Reshaping a Minibinder Against an RNA-Binding Protein

The starting design is a 92-residue helical minibinder that sits against loops, helices and strands of its target, an RNA-binding protein from unclassified Candidatus Omnitrophota.

Target sequence: MPIIIDGWNLIRSGESDIDDIEEESIESAKKLISYLKTFQETHKDAITVVFDSSREYLDLNHDNNTALSVVPARNADEYIKKYVDEIPERQRRNLRVVSSDNDIYYYAKKSYAAPIKSEEFWHKLKFKPNRHNKLKP

Starting design: SLEEELSRKLRKVIREYFPMDEKNIEELVKYLKGVNKVLRKKGTKEAKREVLREYLKDYFEEDYSFKPQDLEEFIDDLEKVFEEYERKRRRQ

This is the structural model for those sequences.
Amino acid sequence: MPIIIDGWNLIRSGESDIDDIEEESIESAKKLISYLKTFQETHKDAITVVFDSSREYLDLNHDNNTALSVVPARNADEYIKKYVDEIPERQRRNLRVVSSDNDIYYYAKKSYAAPIKSEEFWHKLKFKPNRHNKLKP
Amino acid sequence: SLEEELSRKLRKVIREYFPMDEKNIEELVKYLKGVNKVLRKKGTKEAKREVLREYLKDYFEEDYSFKPQDLEEFIDDLEKVFEEYERKRRRQ
């Protein structure tokens, strides 16, 4: 199910594995993209990650697709809120919004989406599930 | 065909609950058709429902990062689709 991520907030969060010495660097964004790709090796969730940026694209050596979309936005908060608004309310319950920014987090919650704190999402990114035999119908 | 009608109705139910892309919708439709074959072997409606719930929980927990919301309502709608399909299939 879809996940939309406040990119810089996730990188800067307290549980982040990414050392963002040069704030909002292309290298930090590339590291996050690598974590997300590794996560998707075991999860089918579609991911949109939004980076607050004055540039129309970030050279992250990644071609966007339906599974993982990287979005540079002039106002990441506004982009994320609009993304939530454009999903029908019934479906929003199955939309995850990743940010520890209270404005975004509580906007998603009030909109009947499923916000998750960036620190909690890092635990999911670092955790390698122990795959057991799945039920096969 | 009945099989195409089943697929169409399953897609409609899935789209009511989940903002999935078409690839993920098709994967879930295929999974649910397989689950329906398992459900045929169960004797009671209650046993069928428990099995359907178990398969759906496993599907979302193993391949997705979080539990689906409104799962019982989704199951209600799926049961209606499966019951209609099975009734029509038996009357062929």

The binder's Asp63 to Asp70, mostly loop, stretch across the target from Lys44 and Asp45, past Met1 and Arg96, to Arg93. Binder Arg15 to Pro19 lie around target Arg90, Gln91 and Asn94, while the binder's second and third helices hold the target's tail at Leu135 and Pro137. All structures here are computed, so every outcome is a prediction, not a measurement.

1. Does changing binder aspartate 70 to tyrosine make it bind more tightly than the starting design? No, predicted binding is essentially unchanged. This loop residue gives up a salt bridge to target Arg93, and the ring lies against Arg90 and Arg93, perhaps a fair exchange. The starting sequence remains our working design.

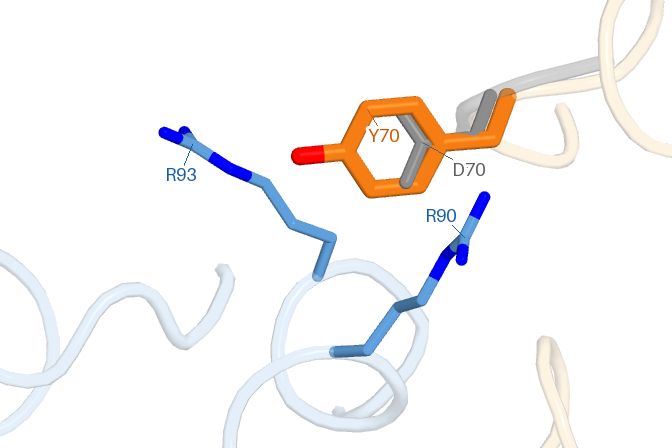
Aspartate 70 (gray) to tyrosine (orange), with target Arg90 and Arg93 in blue. Here and below, any dashes link polar atoms that lie close in one sampled model; the text follows the consensus of the predictions, so the two can differ.

2. Does aspartate 70 to glutamate hurt or help? It hurts badly in the prediction. The charge that pairs with target Arg93 survives, yet the binder has no reliable placement. Since tyrosine is tolerated, size alone cannot explain it.

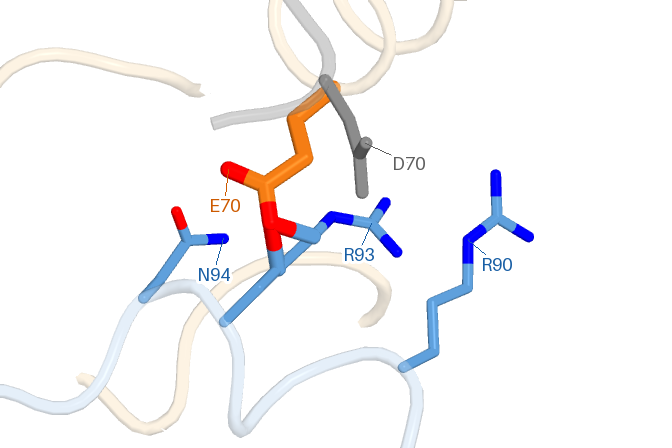
Aspartate 70 to glutamate, beside target Arg90, Arg93 and Asn94.

3. Suppose we change proline 19 to aspartate: is binding predicted to drop? Yes, steeply. This loop proline rests on target Pro2, Gln91 and Asn94, and the variant finds no convincing fit. A negative charge may be unwelcome against that uncharged patch.

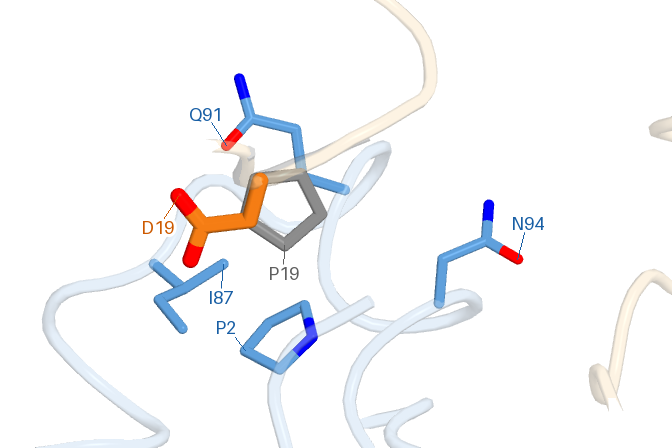
Proline 19 to aspartate, overlaid on the earlier pose, near target Pro2, Gln91 and Asn94.

4. Does tyrosine 64 to phenylalanine tighten binding? No, it is predicted to be far weaker. The loop tyrosine lies against target Met1, Lys44 and Asp45, and removing just its hydroxyl leaves the complex uncertain. That polar tip may suit its charged neighbours.

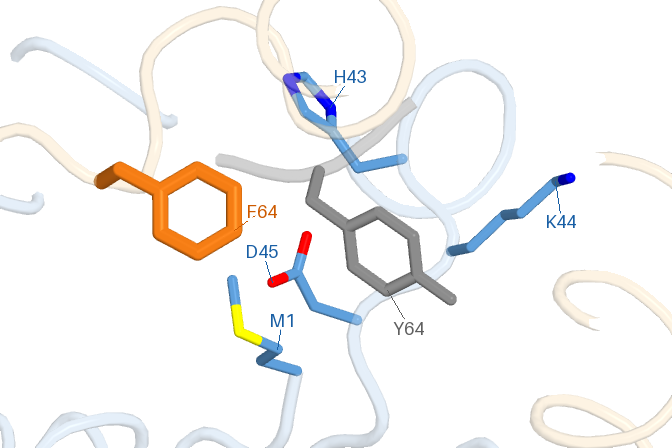
Tyrosine 64 to phenylalanine, overlaid on the earlier pose, near target Met1, Lys44 and Asp45.

5. Is phenylalanine 66 to tyrosine a help or a hindrance? Neither, as modelled. The loop's ring keeps target Arg96 and also reaches Ile116 and Lys124, so broader contact need not mean a better design.

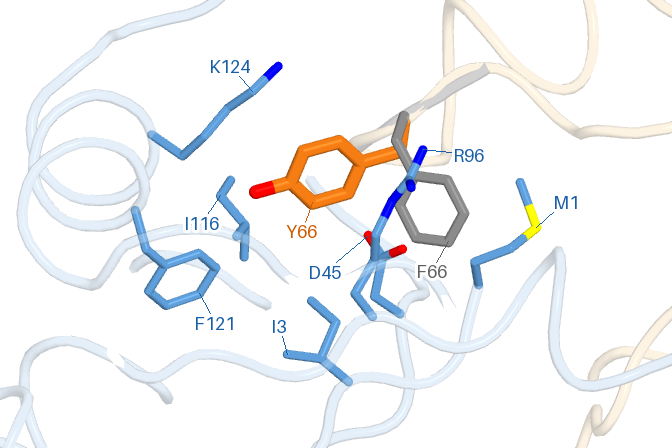
Phenylalanine 66 to tyrosine, among target Arg96, Ile116 and Lys124.

6. Should we expect binding to fall with glutamate 62 to tryptophan? Yes, the predicted fall is large. The glutamate, in the third helix, leans on target Lys134, whereas the variant cannot be placed with confidence. A bulky neutral ring probably suits that lysine less than an acid does.

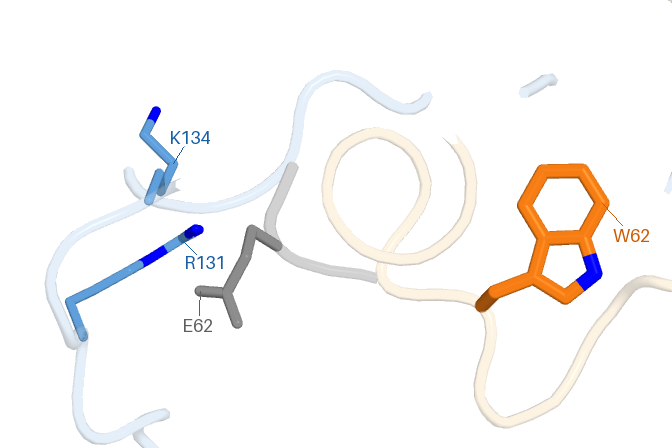
Glutamate 62 to tryptophan, overlaid on the earlier pose, near target Arg131 and Lys134.

7. Does glutamate 73 to asparagine give a tighter binder? No, a much weaker one is predicted, with no dependable pose. This fourth-helix glutamate has no steady target partner, so contacts do not explain the loss. Its charge may matter near the target's arginines.

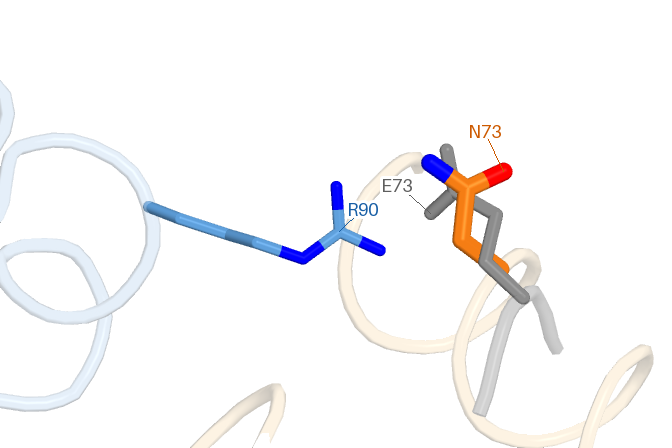
Glutamate 73 to asparagine, with target Arg90.

8. Does glutamate 16 to lysine help or hurt? It greatly hurts predicted binding. The first-helix glutamate only grazes target Arg90 and Gln91, yet with lysine the binder's position becomes unclear. Repulsion from Arg90 is a plausible cause.

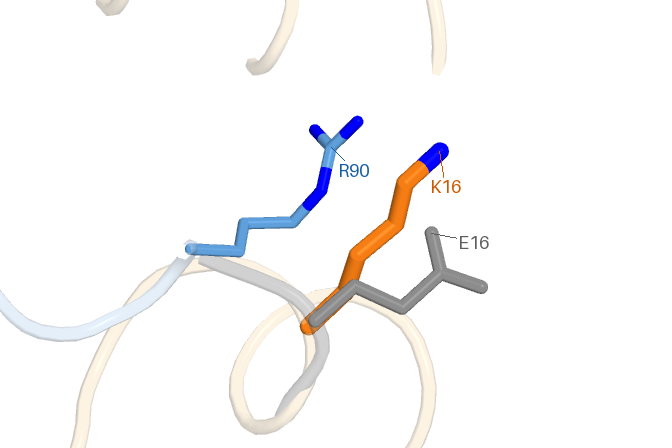
Glutamate 16 to lysine, with target Arg90.

9. If we change aspartate 58 to asparagine, is binding predicted to drop? No, it is predicted to rise. In the third helix, aspartate touches target Leu135 and hydrogen-bonds to its backbone. Asparagine keeps this, adds a bond to the target's Asn133 backbone and rests on Lys134, while binder Tyr31 gains a bond to the Leu135 backbone. An amide can donate hydrogen bonds as well as accept them, which may suit this tail. The mutation joins the working design.

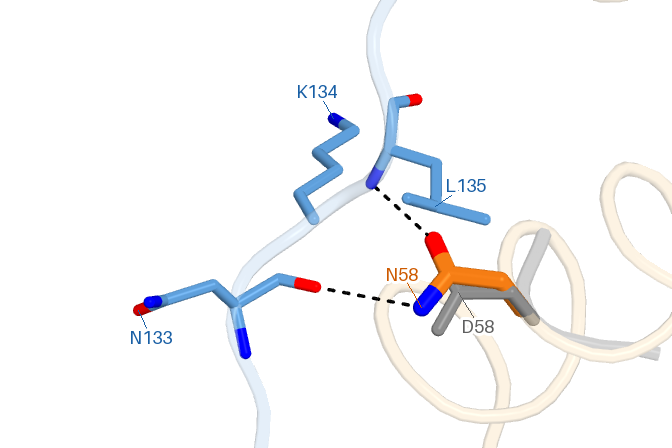
Aspartate 58 to asparagine, beside target Asn133, Lys134 and Leu135.

10. Does proline 19 to glycine improve on the new working design? Yes, predicted binding is tighter. Proline here presses on target Pro2, Ile87, Gln91 and Asn94, while glycine merely brushes Pro2 and Gln91. Elsewhere, binder Asn24 comes to rest on target Lys44, so a more flexible loop may let the binder settle better. We keep the glycine.

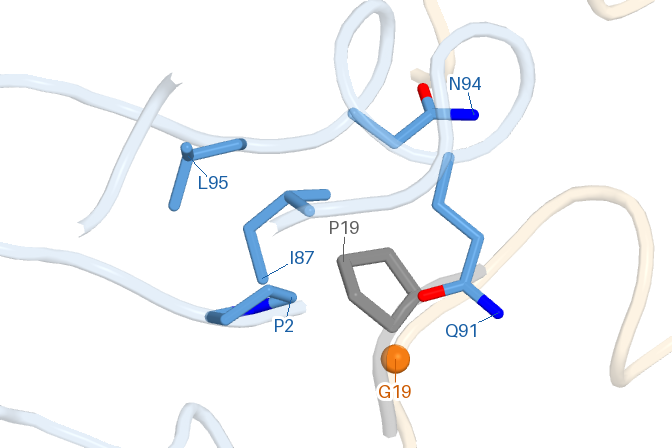
Proline 19 to glycine, near target Pro2, Ile87, Gln91 and Asn94.

11. Does phenylalanine 66 to methionine do harm or good? Great harm, by prediction. The ring now nestles among target Ile3, Arg96, Ile116, Phe121 and Lys124, and methionine yields no trustworthy arrangement. A flexible chain, though hydrophobic, may fill this pocket less well than a flat ring.

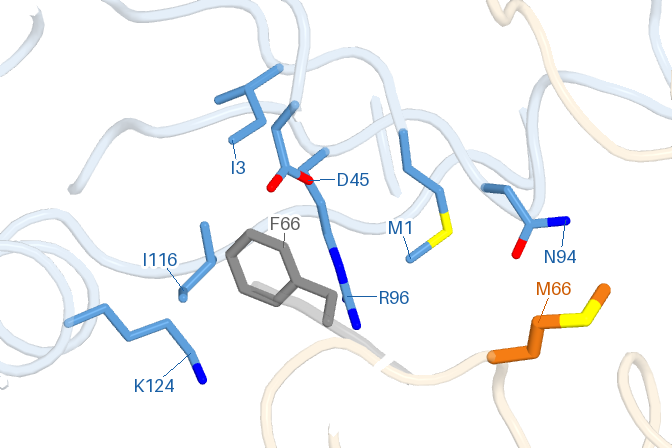
Phenylalanine 66 to methionine, overlaid on the earlier pose, among target Ile3, Arg96 and Ile116.

12. With tyrosine 17 to glutamine, would binding drop? Yes, it is predicted to drop. This first-helix position keeps its backbone hydrogen bond to target Asn94, but binder Asp70 loses its bond to that residue. New contacts from binder Phe60 and Pro68 to target Met1, and from binder Glu62 to target His132, apparently do not compensate.

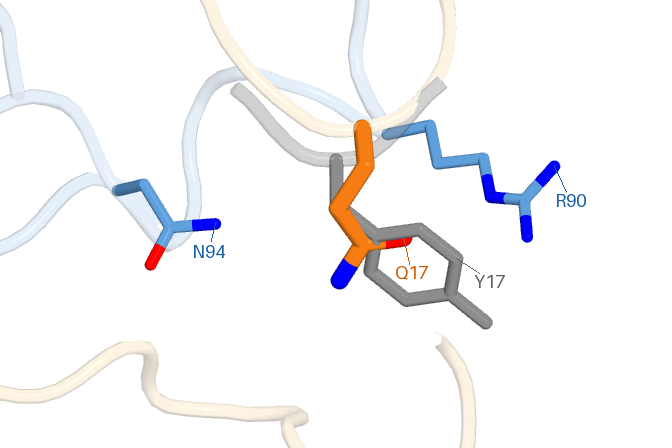
Tyrosine 17 to glutamine, beside target Arg90 and Asn94.

13. Does serine 65 to arginine strengthen binding? No, modelled binding is far weaker. The loop serine touches target Phe39, bonds through its backbone to Asp45 and Lys124, and offers its hydroxyl to Asp45. Arginine leaves the pose unresolved, probably because it is too large for this spot.

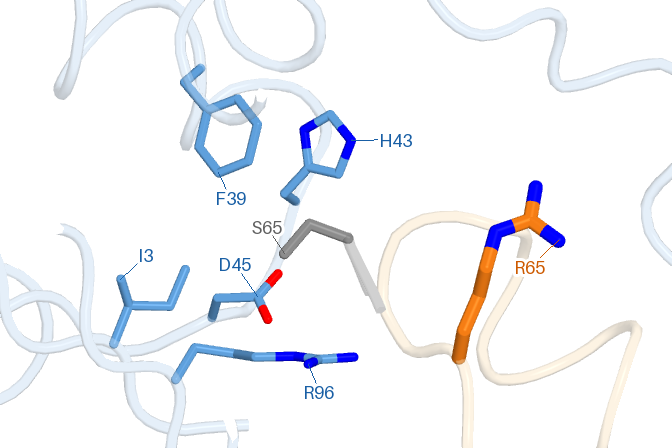
Serine 65 to arginine, overlaid on the earlier pose, near target Phe39, Asp45 and Arg96.

14. Does aspartate 63 to tyrosine hurt or help? It helps predicted binding. At the end of the third helix, this step sacrifices salt bridges to target Lys44, Arg131 and Lys134, and binder Ser65 loses touch with target Phe39. The backbone-to-backbone hydrogen bond and packing with Lys44 remain. The ring may lie well along that lysine, though the contacts do not establish why it wins. Tyrosine is carried forward.

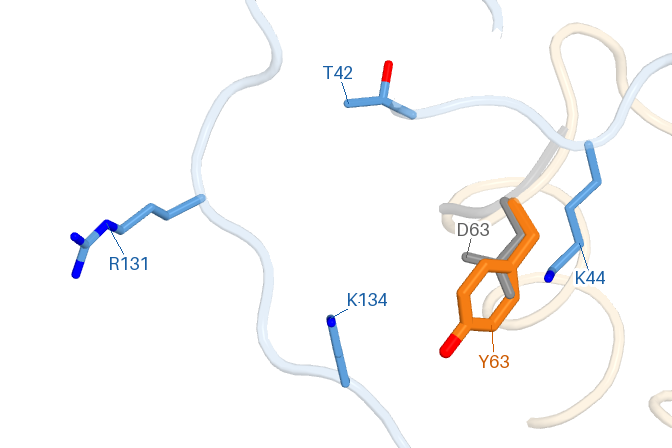
Aspartate 63 to tyrosine, with target Lys44, Arg131 and Lys134.

15. Suppose we try tyrosine 17 to glutamine in this working design: does binding fall? Yes, it is again predicted to fall. Tyrosine now lies against target Arg90 and hydrogen-bonds to it, with a backbone bond to Asn94. Glutamine only skims these residues and Gln91, and a new salt bridge from binder Asp77 to Arg90 seems insufficient to replace the ring.

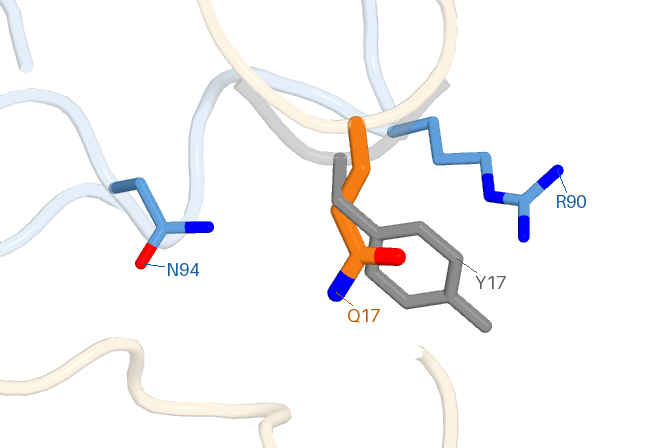
Tyrosine 17 to glutamine, with target Arg90 and Asn94.

16. Does tyrosine 64 to glycine make binding tighter? No, far weaker binding is predicted. The side chain covering target Met1, Lys44 and Asp45 disappears, and no clear pose emerges. As step 4 suggests, the whole tyrosine seems to matter.

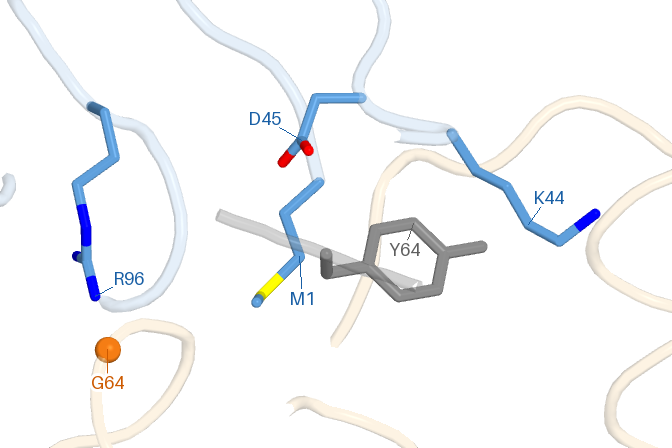
Tyrosine 64 to glycine, overlaid on the earlier pose, near target Met1, Lys44 and Asp45.

17. Is glutamate 73 to lysine helpful or harmful? Very harmful, as computed. In the working design, glutamate forms a salt bridge with target Arg93. Lysine makes no lasting contact, although binder Asp70 takes up the bridge. Together with step 7, this suggests a need for negative charge here.

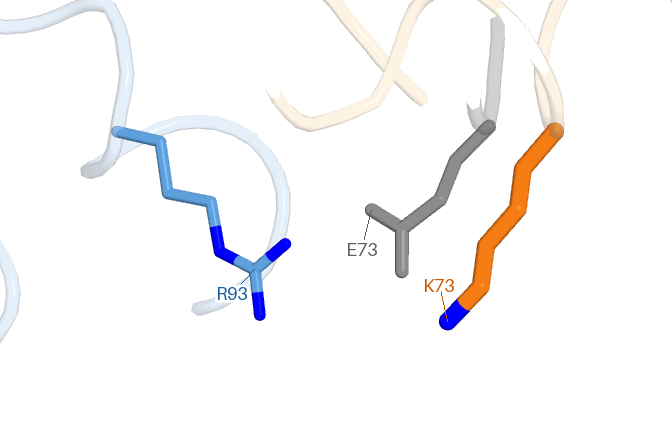
Glutamate 73 to lysine, with target Arg93.

18. If we introduce phenylalanine 66 to leucine, is binding expected to drop? Yes, sharply. Leucine meets target Met1 instead of the pocket around Ile3, Ile116 and Phe121. Hydrogen bonds from binder Ser65 to target Lys124 and binder Asp70 to target Asn94 vanish, though Asp70 gains a salt bridge to target Arg93. An aromatic ring seems to anchor this loop.

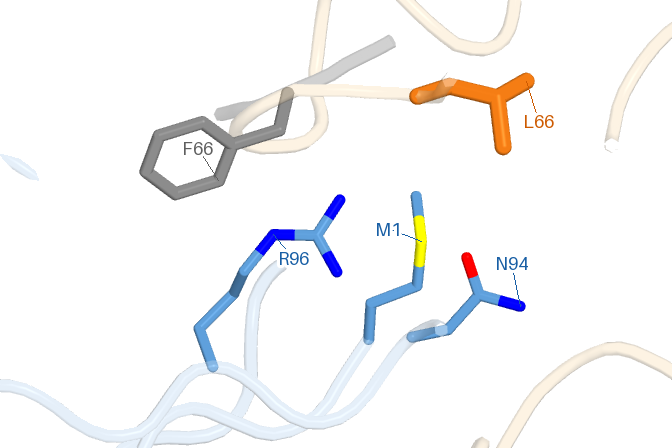
Phenylalanine 66 to leucine, with the old binder overlaid on the new pose, near target Met1, Asn94 and Arg96.

19. Does lysine 67 to glutamate give a firmer hold? Yes, tighter binding is predicted. Either residue in this loop position bonds through its backbone to target Arg96. Binder Ser65 regains target Phe39, binder Asp70 trades its bond to target Asn94 for a salt bridge to Arg93, and binder Asn24 no longer packs against target Lys44. The charge reversal may suit this basic surface from a distance. We keep the mutation.

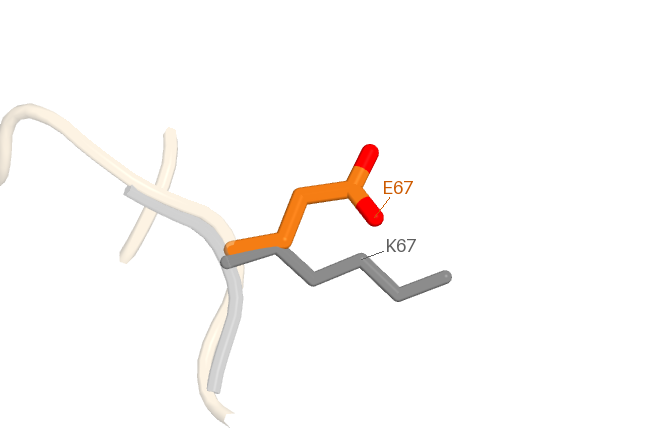
Lysine 67 to glutamate, with no target residue near enough to draw.

The best design combines aspartate 58 to asparagine, proline 19 to glycine, aspartate 63 to tyrosine and lysine 67 to glutamate. It is predicted to bind far better than the start, with a confidently modelled interface.

Final design: SLEEELSRKLRKVIREYFGMDEKNIEELVKYLKGVNKVLRKKGTKEAKREVLREYLKNYFEEYYSFEPQDLEEFIDDLEKVFEEYERKRRRQ

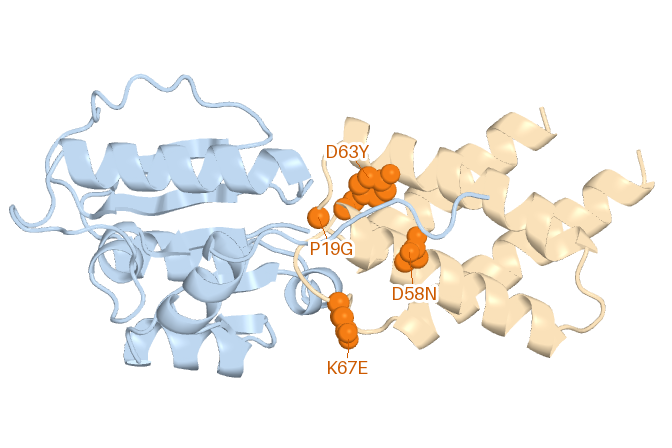
The final complex, with the target pale blue, the binder pale orange and the changed side chains as orange spheres.

What, then, does this target want? The predictions favor a binder whose loop carries the interface: tyrosine at 64 against target Met1, Lys44 and Asp45, a small serine at 65 bonded to Asp45, and an aromatic ring at 66 by target Arg96 and Ile116. Around that loop they favor tyrosines at 17 and 63, glycine at 19, and asparagine at 58 against the target's tail, although that asparagine's hydrogen bonds do not persist in the final model.

They also favor glutamate at binder positions 16, 62, 67 and 73, plausibly because the site is rich in arginine and lysine. Acid is no universal remedy, however, since aspartate is outdone at 19, 58 and 63, and position 70 accepts aspartate or tyrosine but not glutamate. On these predictions, avoid lysine at 16, 67 and 73, bulky replacements at 62 and 65, and trimming the aromatic side chains at 17, 64 and 66.